The target is glutathione peroxidase.

Target sequence: MTNIYDIEIQKQDGSLQKMSNYKGKILLIVNTATGCGFTPQYQELQELYERYQEEGFDILDFPCNQFGQQTPGDAAEINNFCSLNYGTTFPRFAKIDVNGPHTAPLFDWLKKEKGGLLGEKIKWNFTKFLVSRDGTVIKRFSPQTSPKKIEELVQKL

Starting binder sequence: EKYILEAAPVEDADPDEPVMAFVNKENDNILILVFLDEDGKFSILYAGENKLIKATKEEVEKVLKEMIEKNQ

Here is the predicted structure of the unmutated complex.
């Protein structure tokens, strides 16, 4: 079985990075949008990151345009929006697909490791996957789950 | 039919997951998501809308019935 650390993800400059760069860290992996009703969650995500980053916690931000076309624009436009409106400092990656034939390998793996109540398919923007320090997917969260509710699980890992 | 209602039993509901989804089977597009929170209150997300809309159980049932009839 492939573990998460063998998977490559695409940085915004087009280069590839292995997930092994995050070995030993707690990870919150999120498909995001800039024009979604859940986009204000960026503020809570930043607060969570600031509180726990020094304890080996990272948030990995994957912009996705598949749900309602709510993430238009290129990487520079996305970064400018997030910086100006929410001051986010956690890592952001290239825009990806999370469902369908062009699903990013990381999300294909995450979905198979932790399916939702209604199946594996990602249902909307701001779906979140919490990954433990050894690379095990702990839990998947729907868009309505605020980052503040996730904090209790982060504290226990 | 080209549309399907995915649903989980209410007793299996997880506030962190949608409890129902109305889906186009041909392209997997989501038309509606339904959530049930820990207080027993429902919310609906329509595709294309930017927020959850609170709803009673009766309103959820009505919306789903209309969606099924409209999309047969």
């Amino acid at each position: 079985m492939t573990n998460i650390y063998d998977i490559e993800i695409q940085k915004q400059d087009g280069s590839l990075q292995k997930m092994s760069n995050y070995k030993g860290k707690i990870l919150l992996i999120v498909n995001t949008a800039t024009g979604c009703g859940f986009t204000p969650q960026y503020q809570e995500l930043q607060e969570l990151y600031e509180r726990y980053q020094e304890e080996g916690f990272d948030i990995l931000d994957f912009p996705c345009n598949q749900f309602g076309q709510q993430t238009p624009g290129d990487a520079a436009e996305i970064n400018n929006f997030c910086s100006l409106n929410y001051g986010t400092t956690f890592p952001r990656f290239a825009k990806i697909d999370v469902n369908g034939p062009h699903t990013a390998p990381l999300f294909d793996w995450l979905k198979k490791e932790k399916g939702g109540l209604l199946g594996e398919k990602i249902k909307w923007n701001f779906t979140k996957f919490l990954v433990s320090r050894d690379g095990t997917v702990i839990k998947r969260f729907s868009p309505q789950t605020s980052p503040k509710k996730i904090e209790e699980l982060v504290q226990k890992l | 039919e080209k549309y399907i209602l995915e649903a989980a039993p209410v007793e299996d509901a997880d506030p962190d997951e949608p409890v129902m989804a109305f889906v186009n089977k041909e392209n997997d597009n989501i038309l509606i998501l339904v959530f049930l929170d820990e207080d027993g209150k429902f919310s609906i997300l329509y595709a294309g809308e930017n927020k959850l809309i609170k709803a009673t159980k009766e309103e959820v049932e009505k919306v789903l019935k209309e969606m099924i009839e409209k999309n047969q």

Every structure and outcome here is a computational prediction, and none has been tested in the laboratory.

## Candidate 1: E6K, I30W, L33V

The starting binder is the first reference. Its Glu6 forms a salt bridge with target Lys123 and touches target Leu118, while its Ile30 and Leu33 rest against that same lysine. What happens with the swaps E6K, I30W and L33V?

The candidate underperforms in silico and is dropped. No reliable bound arrangement emerges. Lys6 may repel the target lysine, though the other swaps could also be responsible.

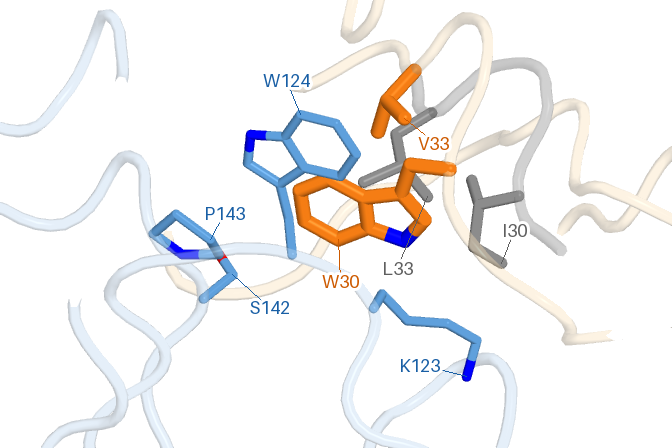
I30W and L33V beside target Lys123 and Trp124, with old side chains in gray, new ones in orange and target residues in blue. Only one of the repeated predictions is pictured each time, with dashes for its possible hydrogen bonds; the text goes by what most predictions agree on, which may be fewer bonds.

## Candidate 2: D16N

Binder Asp16, in a loop, pairs with target Lys139, touches Phe141 and hydrogen-bonds to Ser142 and Thr145. Does removing its charge with D16N matter?

Computed performance is about level, so the reference stays. Asn16 loses the salt bridge but keeps the hydrogen bonds, suggesting that the charge is dispensable here.

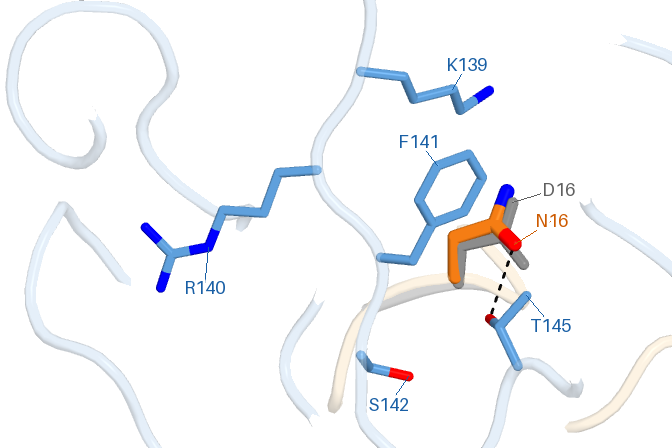
D16N among target Lys139, Phe141, Ser142 and Thr145.

## Candidate 3: E38Q

In another binder loop, Glu38 forms a salt bridge with target Lys149. How does the similarly sized but neutral swap E38Q fare?

It roughly matches the reference in silico and is not kept. Gln38 has no lasting contact with the target, so this bridge seems to add little, as is common for charge pairs exposed to water.

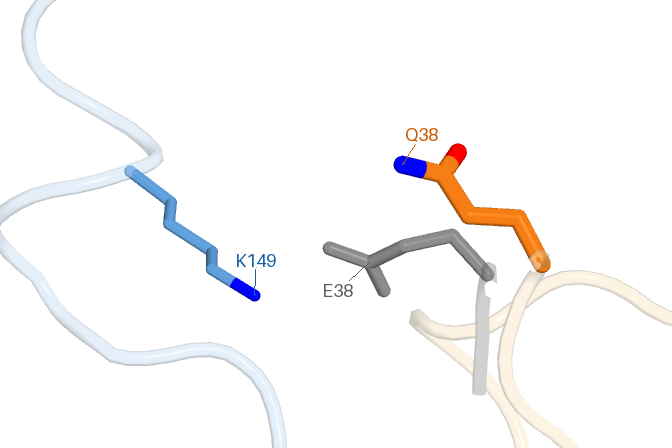
E38Q near target Lys149.

## Candidate 4: D14E, D37N, N50D

Binder Asp14 pairs with target Lys139, and binder Asp37 has no steady partner. The binder's Asn50 touches target Cys36 and hydrogen-bonds to Gly37 and Gln70. What comes of combining D14E, D37N and N50D?

This candidate outperforms the reference in silico by a wide margin and replaces it. Glu14 keeps the salt bridge, Asn37 gains a hydrogen bond to target Gln144, and Asp50 engages the same partners as its predecessor. Binder Asp16 also leaves target Lys139 for Gln144 and Lys149. A richer polar network may explain the gain, but no single swap can be credited.

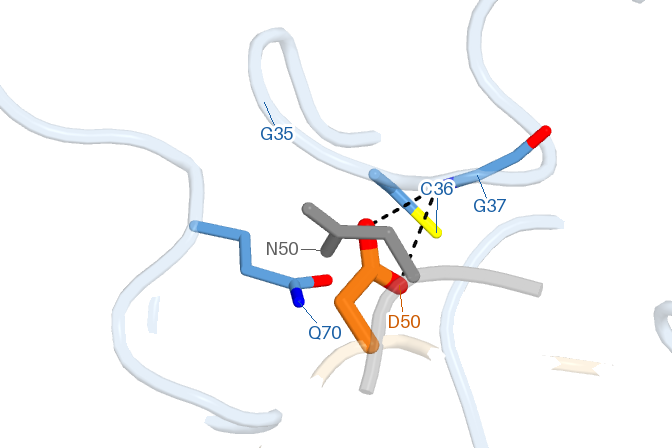
N50D beside target Cys36, Gly37 and Gln70.

## Candidate 5: A7T, I30T

Ala7, on the binder's first strand, grazes target Leu118, and the binder's loop residue Ile30 leans on target Lys123. How do two threonines, A7T and I30T, compare?

They outperform in silico, and both enter the reference. Thr7 remains marginal, whereas Thr30 hydrogen-bonds to the backbone of target Lys123 and lies against Trp124. Threonine offers both a hydroxyl and a small nonpolar surface, which plausibly suits this spot, although neither swap is tested alone.

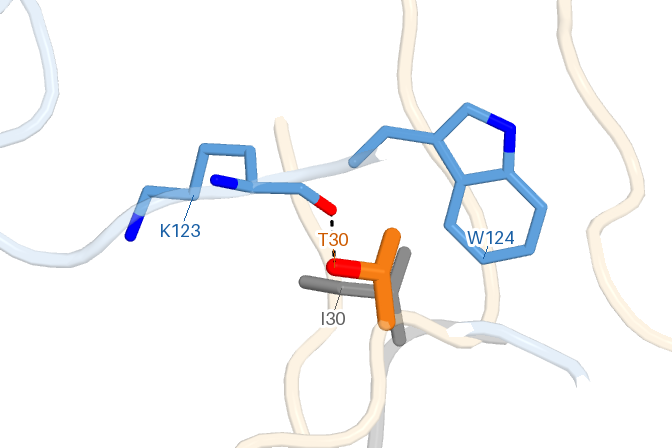
I30T next to target Lys123 and Trp124.

## Candidate 6: E17L, D28V, A47S

In the binder's loops, Glu17 skims target Leu117 and Ser142, Asp28 touches target Asn99 and pairs with Lys121, and Ala47 sits against target Trp124. What do E17L, D28V and A47S do?

The result heavily underperforms in silico, with no dependable placement on the target, and is discarded. Valine cannot make the salt bridge, and serine puts a polar group into a nonpolar contact. Either could hurt, as could Leu17.

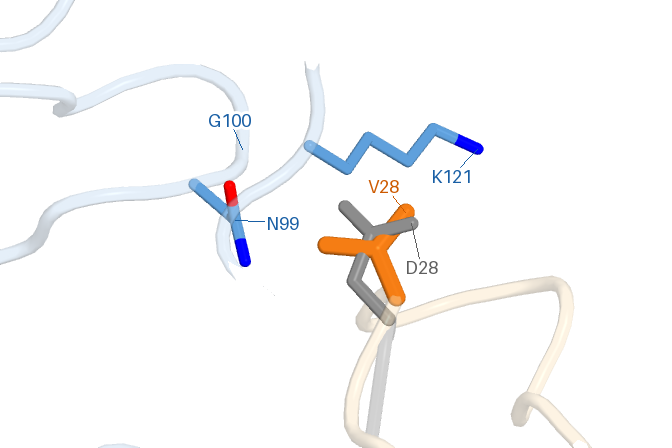
D28V near target Asn99 and Lys121.

## Candidate 7: E14D, F35L, E38Y

Phe35, on the binder's third strand, spans target Phe38, Ser142, Pro143 and Gln144. Binder Glu14 and Glu38 pair with target Lys139 and Lys149, respectively. Where do E14D, F35L and E38Y lead?

Together they underperform in silico, leaving the reference unchanged. Leu35 reaches only target Gln144, Asp14 loses the bridge, and Tyr38 touches and hydrogen-bonds to target Lys149. Reduced reach at binder positions 14 and 35 is a reasonable explanation.

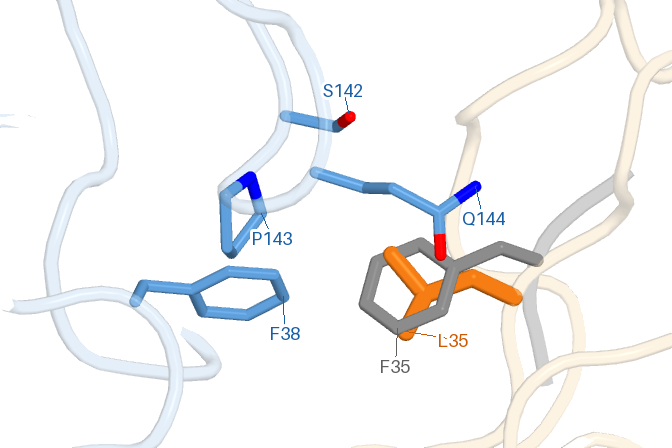
F35L facing target Phe38, Ser142, Pro143 and Gln144.

## Candidate 8: A8I, F35P

Binder Ala8 meets target Leu117, while binder Phe35 covers the patch around target Pro143. Both lie on strands. What is the effect of A8I and F35P?

In silico, the pair underperforms severely and is rejected. The bound position is too uncertain to assign contacts. Proline removes the aromatic ring and a backbone hydrogen-bond donor, so it may disrupt the strand, while isoleucine may crowd its neighbours.

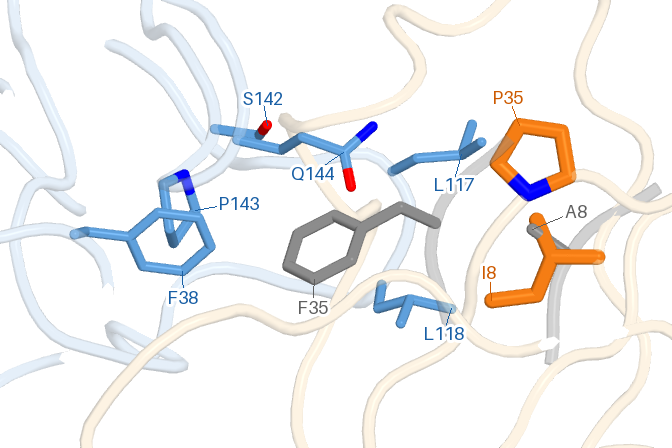
F35P and A8I, laid onto the reference's pose, near target Phe38, Leu117 and Pro143.

## Candidate 9: D28W, F35L, N37Q

Binder Asp28 contacts target Asn99 and Lys121, binder Phe35 covers the target's Pro143 patch, and binder Asn37 hydrogen-bonds to target Gln144. How does a candidate with D28W, F35L and N37Q do?

It underperforms greatly in silico and is set aside. Trp28 touches target Lys121 without a salt bridge, Leu35 again reaches only target Gln144, and Gln37 keeps the hydrogen bond. Binder Ala47 also loses target Trp124. New contacts elsewhere, including binder Leu45 with target Phe38, apparently cannot make up for these losses.

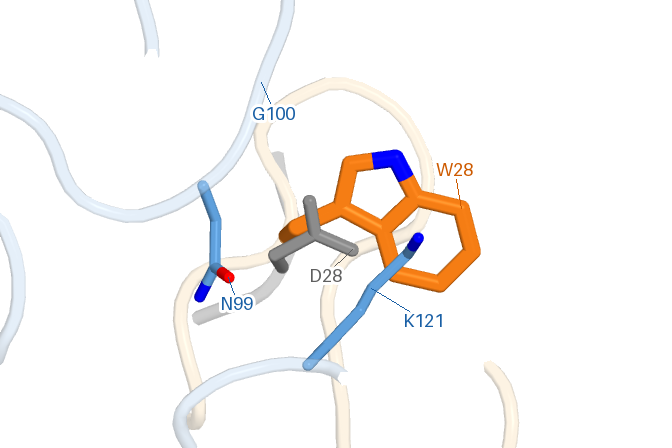
D28W beside target Asn99 and Lys121.

## Candidate 10: L52M

Leu52, on the binder's fifth strand, nestles against target Phe38. Does the more flexible side chain of L52M make a difference?

The prediction is essentially a tie, and leucine stays. Met52 meets the same ring, suggesting that either medium-sized hydrophobic residue can serve.

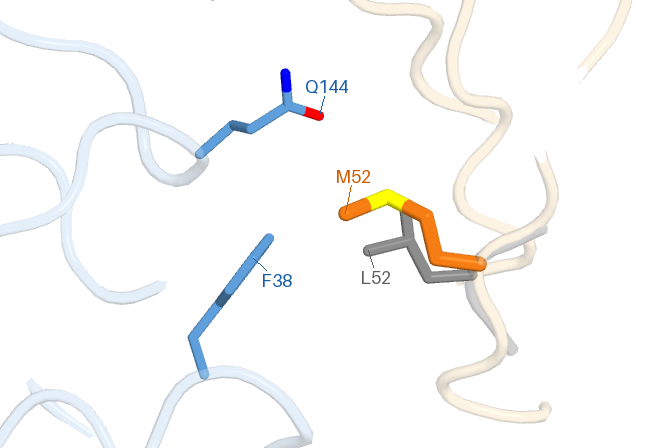
L52M with target Phe38 and Gln144.

## Candidate 11: D28H, T30W, L52F

Binder Asp28 pairs with target Lys121, binder Thr30 engages target Lys123 and Trp124, and binder Leu52 touches target Phe38. What if D28H, T30W and L52F put rings at all three sites?

The reference stands, as this candidate sharply underperforms it in silico. No trustworthy complex is predicted. Added bulk and lost polar bonds are plausible causes. Both candidates with Trp30 fare poorly, but each carries other swaps.

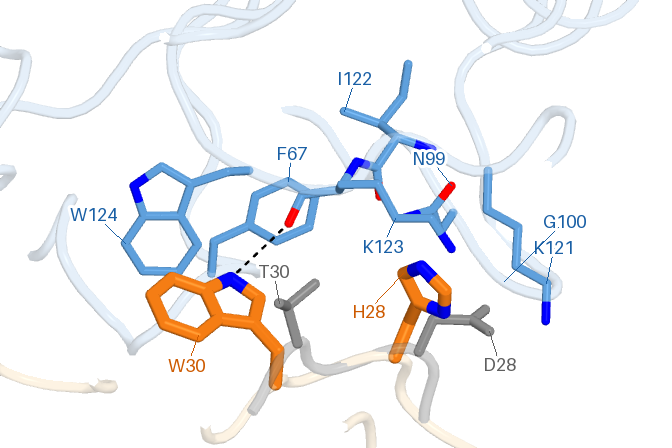
D28H and T30W near target Asn99, Lys121, Lys123 and Trp124.

## Candidate 12: V19L

Val19, on the binder's second strand, only brushes target Leu117 and Leu118. What does one extra carbon, through V19L, change?

The swap underperforms by a large margin in silico and is dropped. Leu19 brushes the same residues, but the preceding loop changes partners: binder Glu14 loses target Lys139, and binder Asp16 returns to that lysine, giving up its bonds to target Gln144 and Lys149. Valine, which favors strands, may help position this loop. The direct contacts alone do not explain the result.

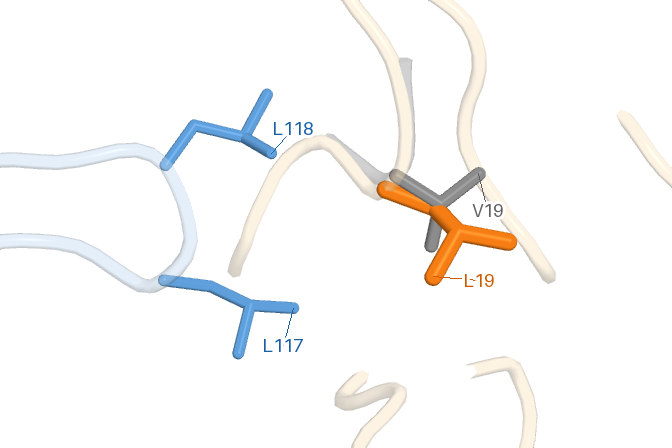
V19L near target Leu117 and Leu118.

## Candidate 13: L33K, E38H, D50N

Binder Leu33 lies along target Lys123, binder Glu38 pairs with target Lys149, and binder Asp50 hydrogen-bonds to the backbone of target Gly37. How do L33K, E38H and D50N play out?

They strongly underperform in silico, yield no convincing bound arrangement and are not retained. Lys33 may repel target Lys123, and asparagine may accept the backbone hydrogen bond less well than aspartate. These effects cannot be separated here.

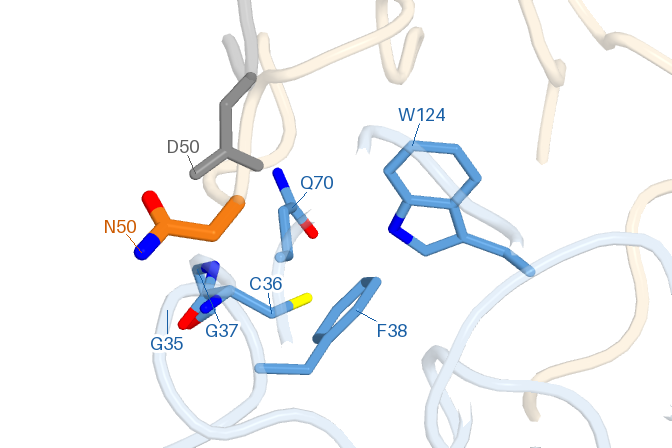
D50N, laid onto the reference's pose, near target Cys36, Gly37 and Gln70.

## Candidate 14: P18I

The binder's loop residue Pro18 rests on target Ser142. What follows when P18I exchanges its rigid ring for a branched side chain?

The candidate outperforms in silico and becomes the reference. Ile18 touches both target Ser142 and Lys123, and binder Leu33 gains contact with target Trp124. The gain belongs to this lone swap, probably because isoleucine fits against the nonpolar stem of the lysine.

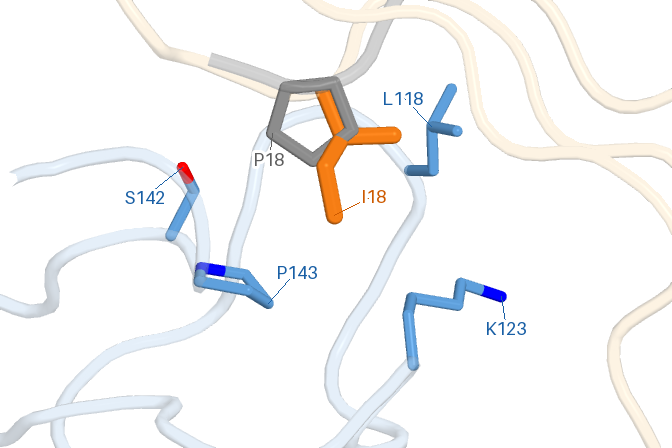
P18I among target Leu118, Lys123, Ser142 and Pro143.

## Candidate 15: I4R, K25A

Neither Ile4, on the binder's first strand, nor Lys25, in a binder loop, steadily touches the target. Do I4R and K25A shift anything?

Performance in silico hardly moves, and neither is adopted. Arg4 sits near the like charge of target Lys121, binder Asp50 gains a hydrogen bond to target Gln70, and binder Ile18 loses target Ser142. These changes may be minor or may cancel.

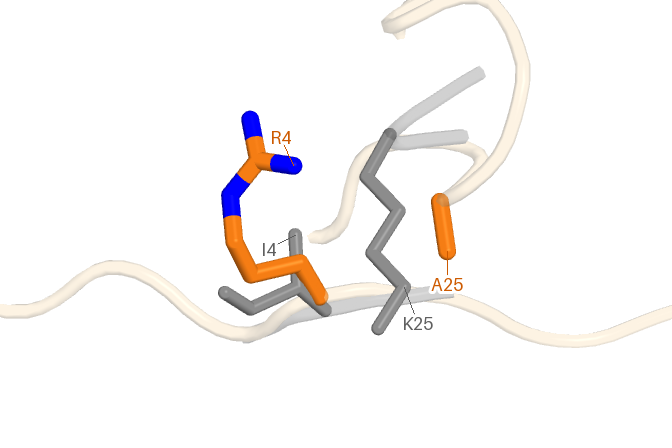
I4R and K25A, with no target residue close enough to be drawn.

## Candidate 16: K2N

Lys2, near the start of the binder chain, has no regular partner on the target. How does K2N compare?

It is on a par with the reference in silico and is not kept. Asn2 also stays clear of the target, which probably explains the tie despite a few contact shifts elsewhere.

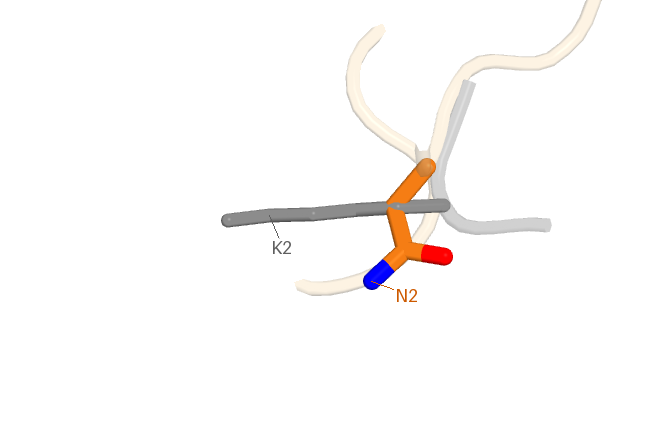
K2N, with no target residue near enough to show.

## Candidate 17: D12K, E61D, K65A

The binder's loop residue Asp12 lightly touches target Leu117, while Glu61 and Lys65 on the binder's helix make no steady target contact. What results from D12K, E61D and K65A?

The computed outcome is much the same, so the reference remains. Lys12 still only grazes target Leu117 and the helix positions gain no partners, suggesting that all three are peripheral.

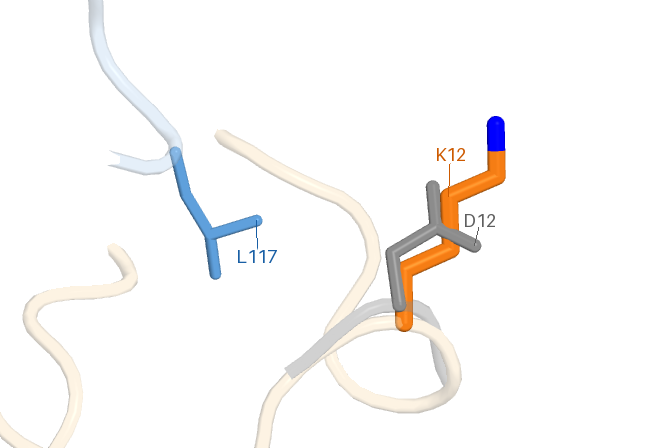
D12K beside target Leu117.

## Candidate 18: D12K, K25A

Binder Asp12 just reaches target Leu117, and binder Lys25 has no stable target contact. Does anything change when D12K is paired with K25A?

This combination draws level in silico and is not adopted. Both positions remain marginal, and an added contact between binder Ile18 and target Leu118 brings no evident benefit.

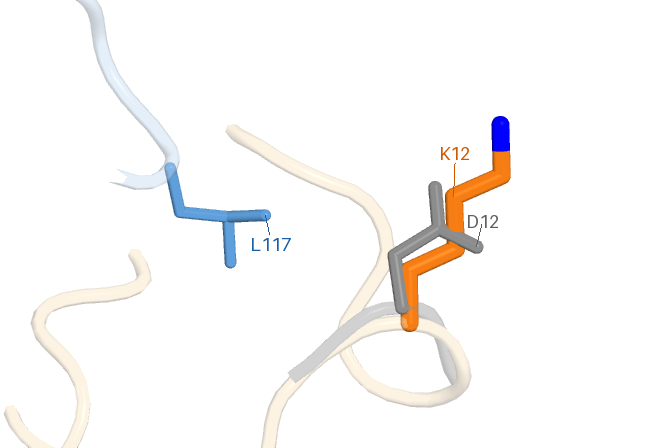
D12K with target Leu117 alongside.

## The resulting design

Candidate 14 is the best design overall. It carries A7T, D14E, P18I, I30T, D37N and N50D, far outperforms the starting binder in silico, and has a confidently predicted interface.

Final binder sequence: EKYILETAPVEDAEPDEIVMAFVNKENDNTLILVFLNEDGKFSILYAGEDKLIKATKEEVEKVLKEMIEKNQ

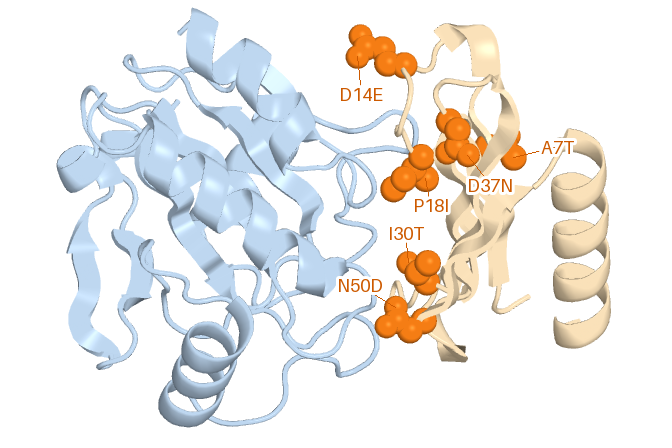
The whole final complex, with the target in pale blue, the binder in pale orange and side chains that differ from the start as orange spheres.

The predictions favor a binder that covers target Lys123 and Trp124 with small or medium nonpolar side chains, here Ile18, Leu33, Leu45 and Ala47, plus Thr30 to hydrogen-bond with the target backbone. They also appear to favor an aromatic ring at binder position 35, across target Ser142 to Gln144, and accept leucine or methionine at binder position 52, against target Phe38.

Around these contacts, the favored design is polar. Binder Asp16, Asn37 and Ser43 hydrogen-bond to target Gln144, and binder Asp50 to the backbone of target Gly37. Acidic residues at binder positions 6, 14 and 28 meet target Lys123, Lys139 and Lys121, respectively. The charges at binder positions 16 and 38 each seem dispensable, at least in the starting design.

The predictions argue against leucine in place of binder Val19. With less certainty, because the swaps come in groups, they also discourage lysine at binder positions 6 and 33, tryptophan at 30, leucine or proline at 35, and loss of the acid at 28.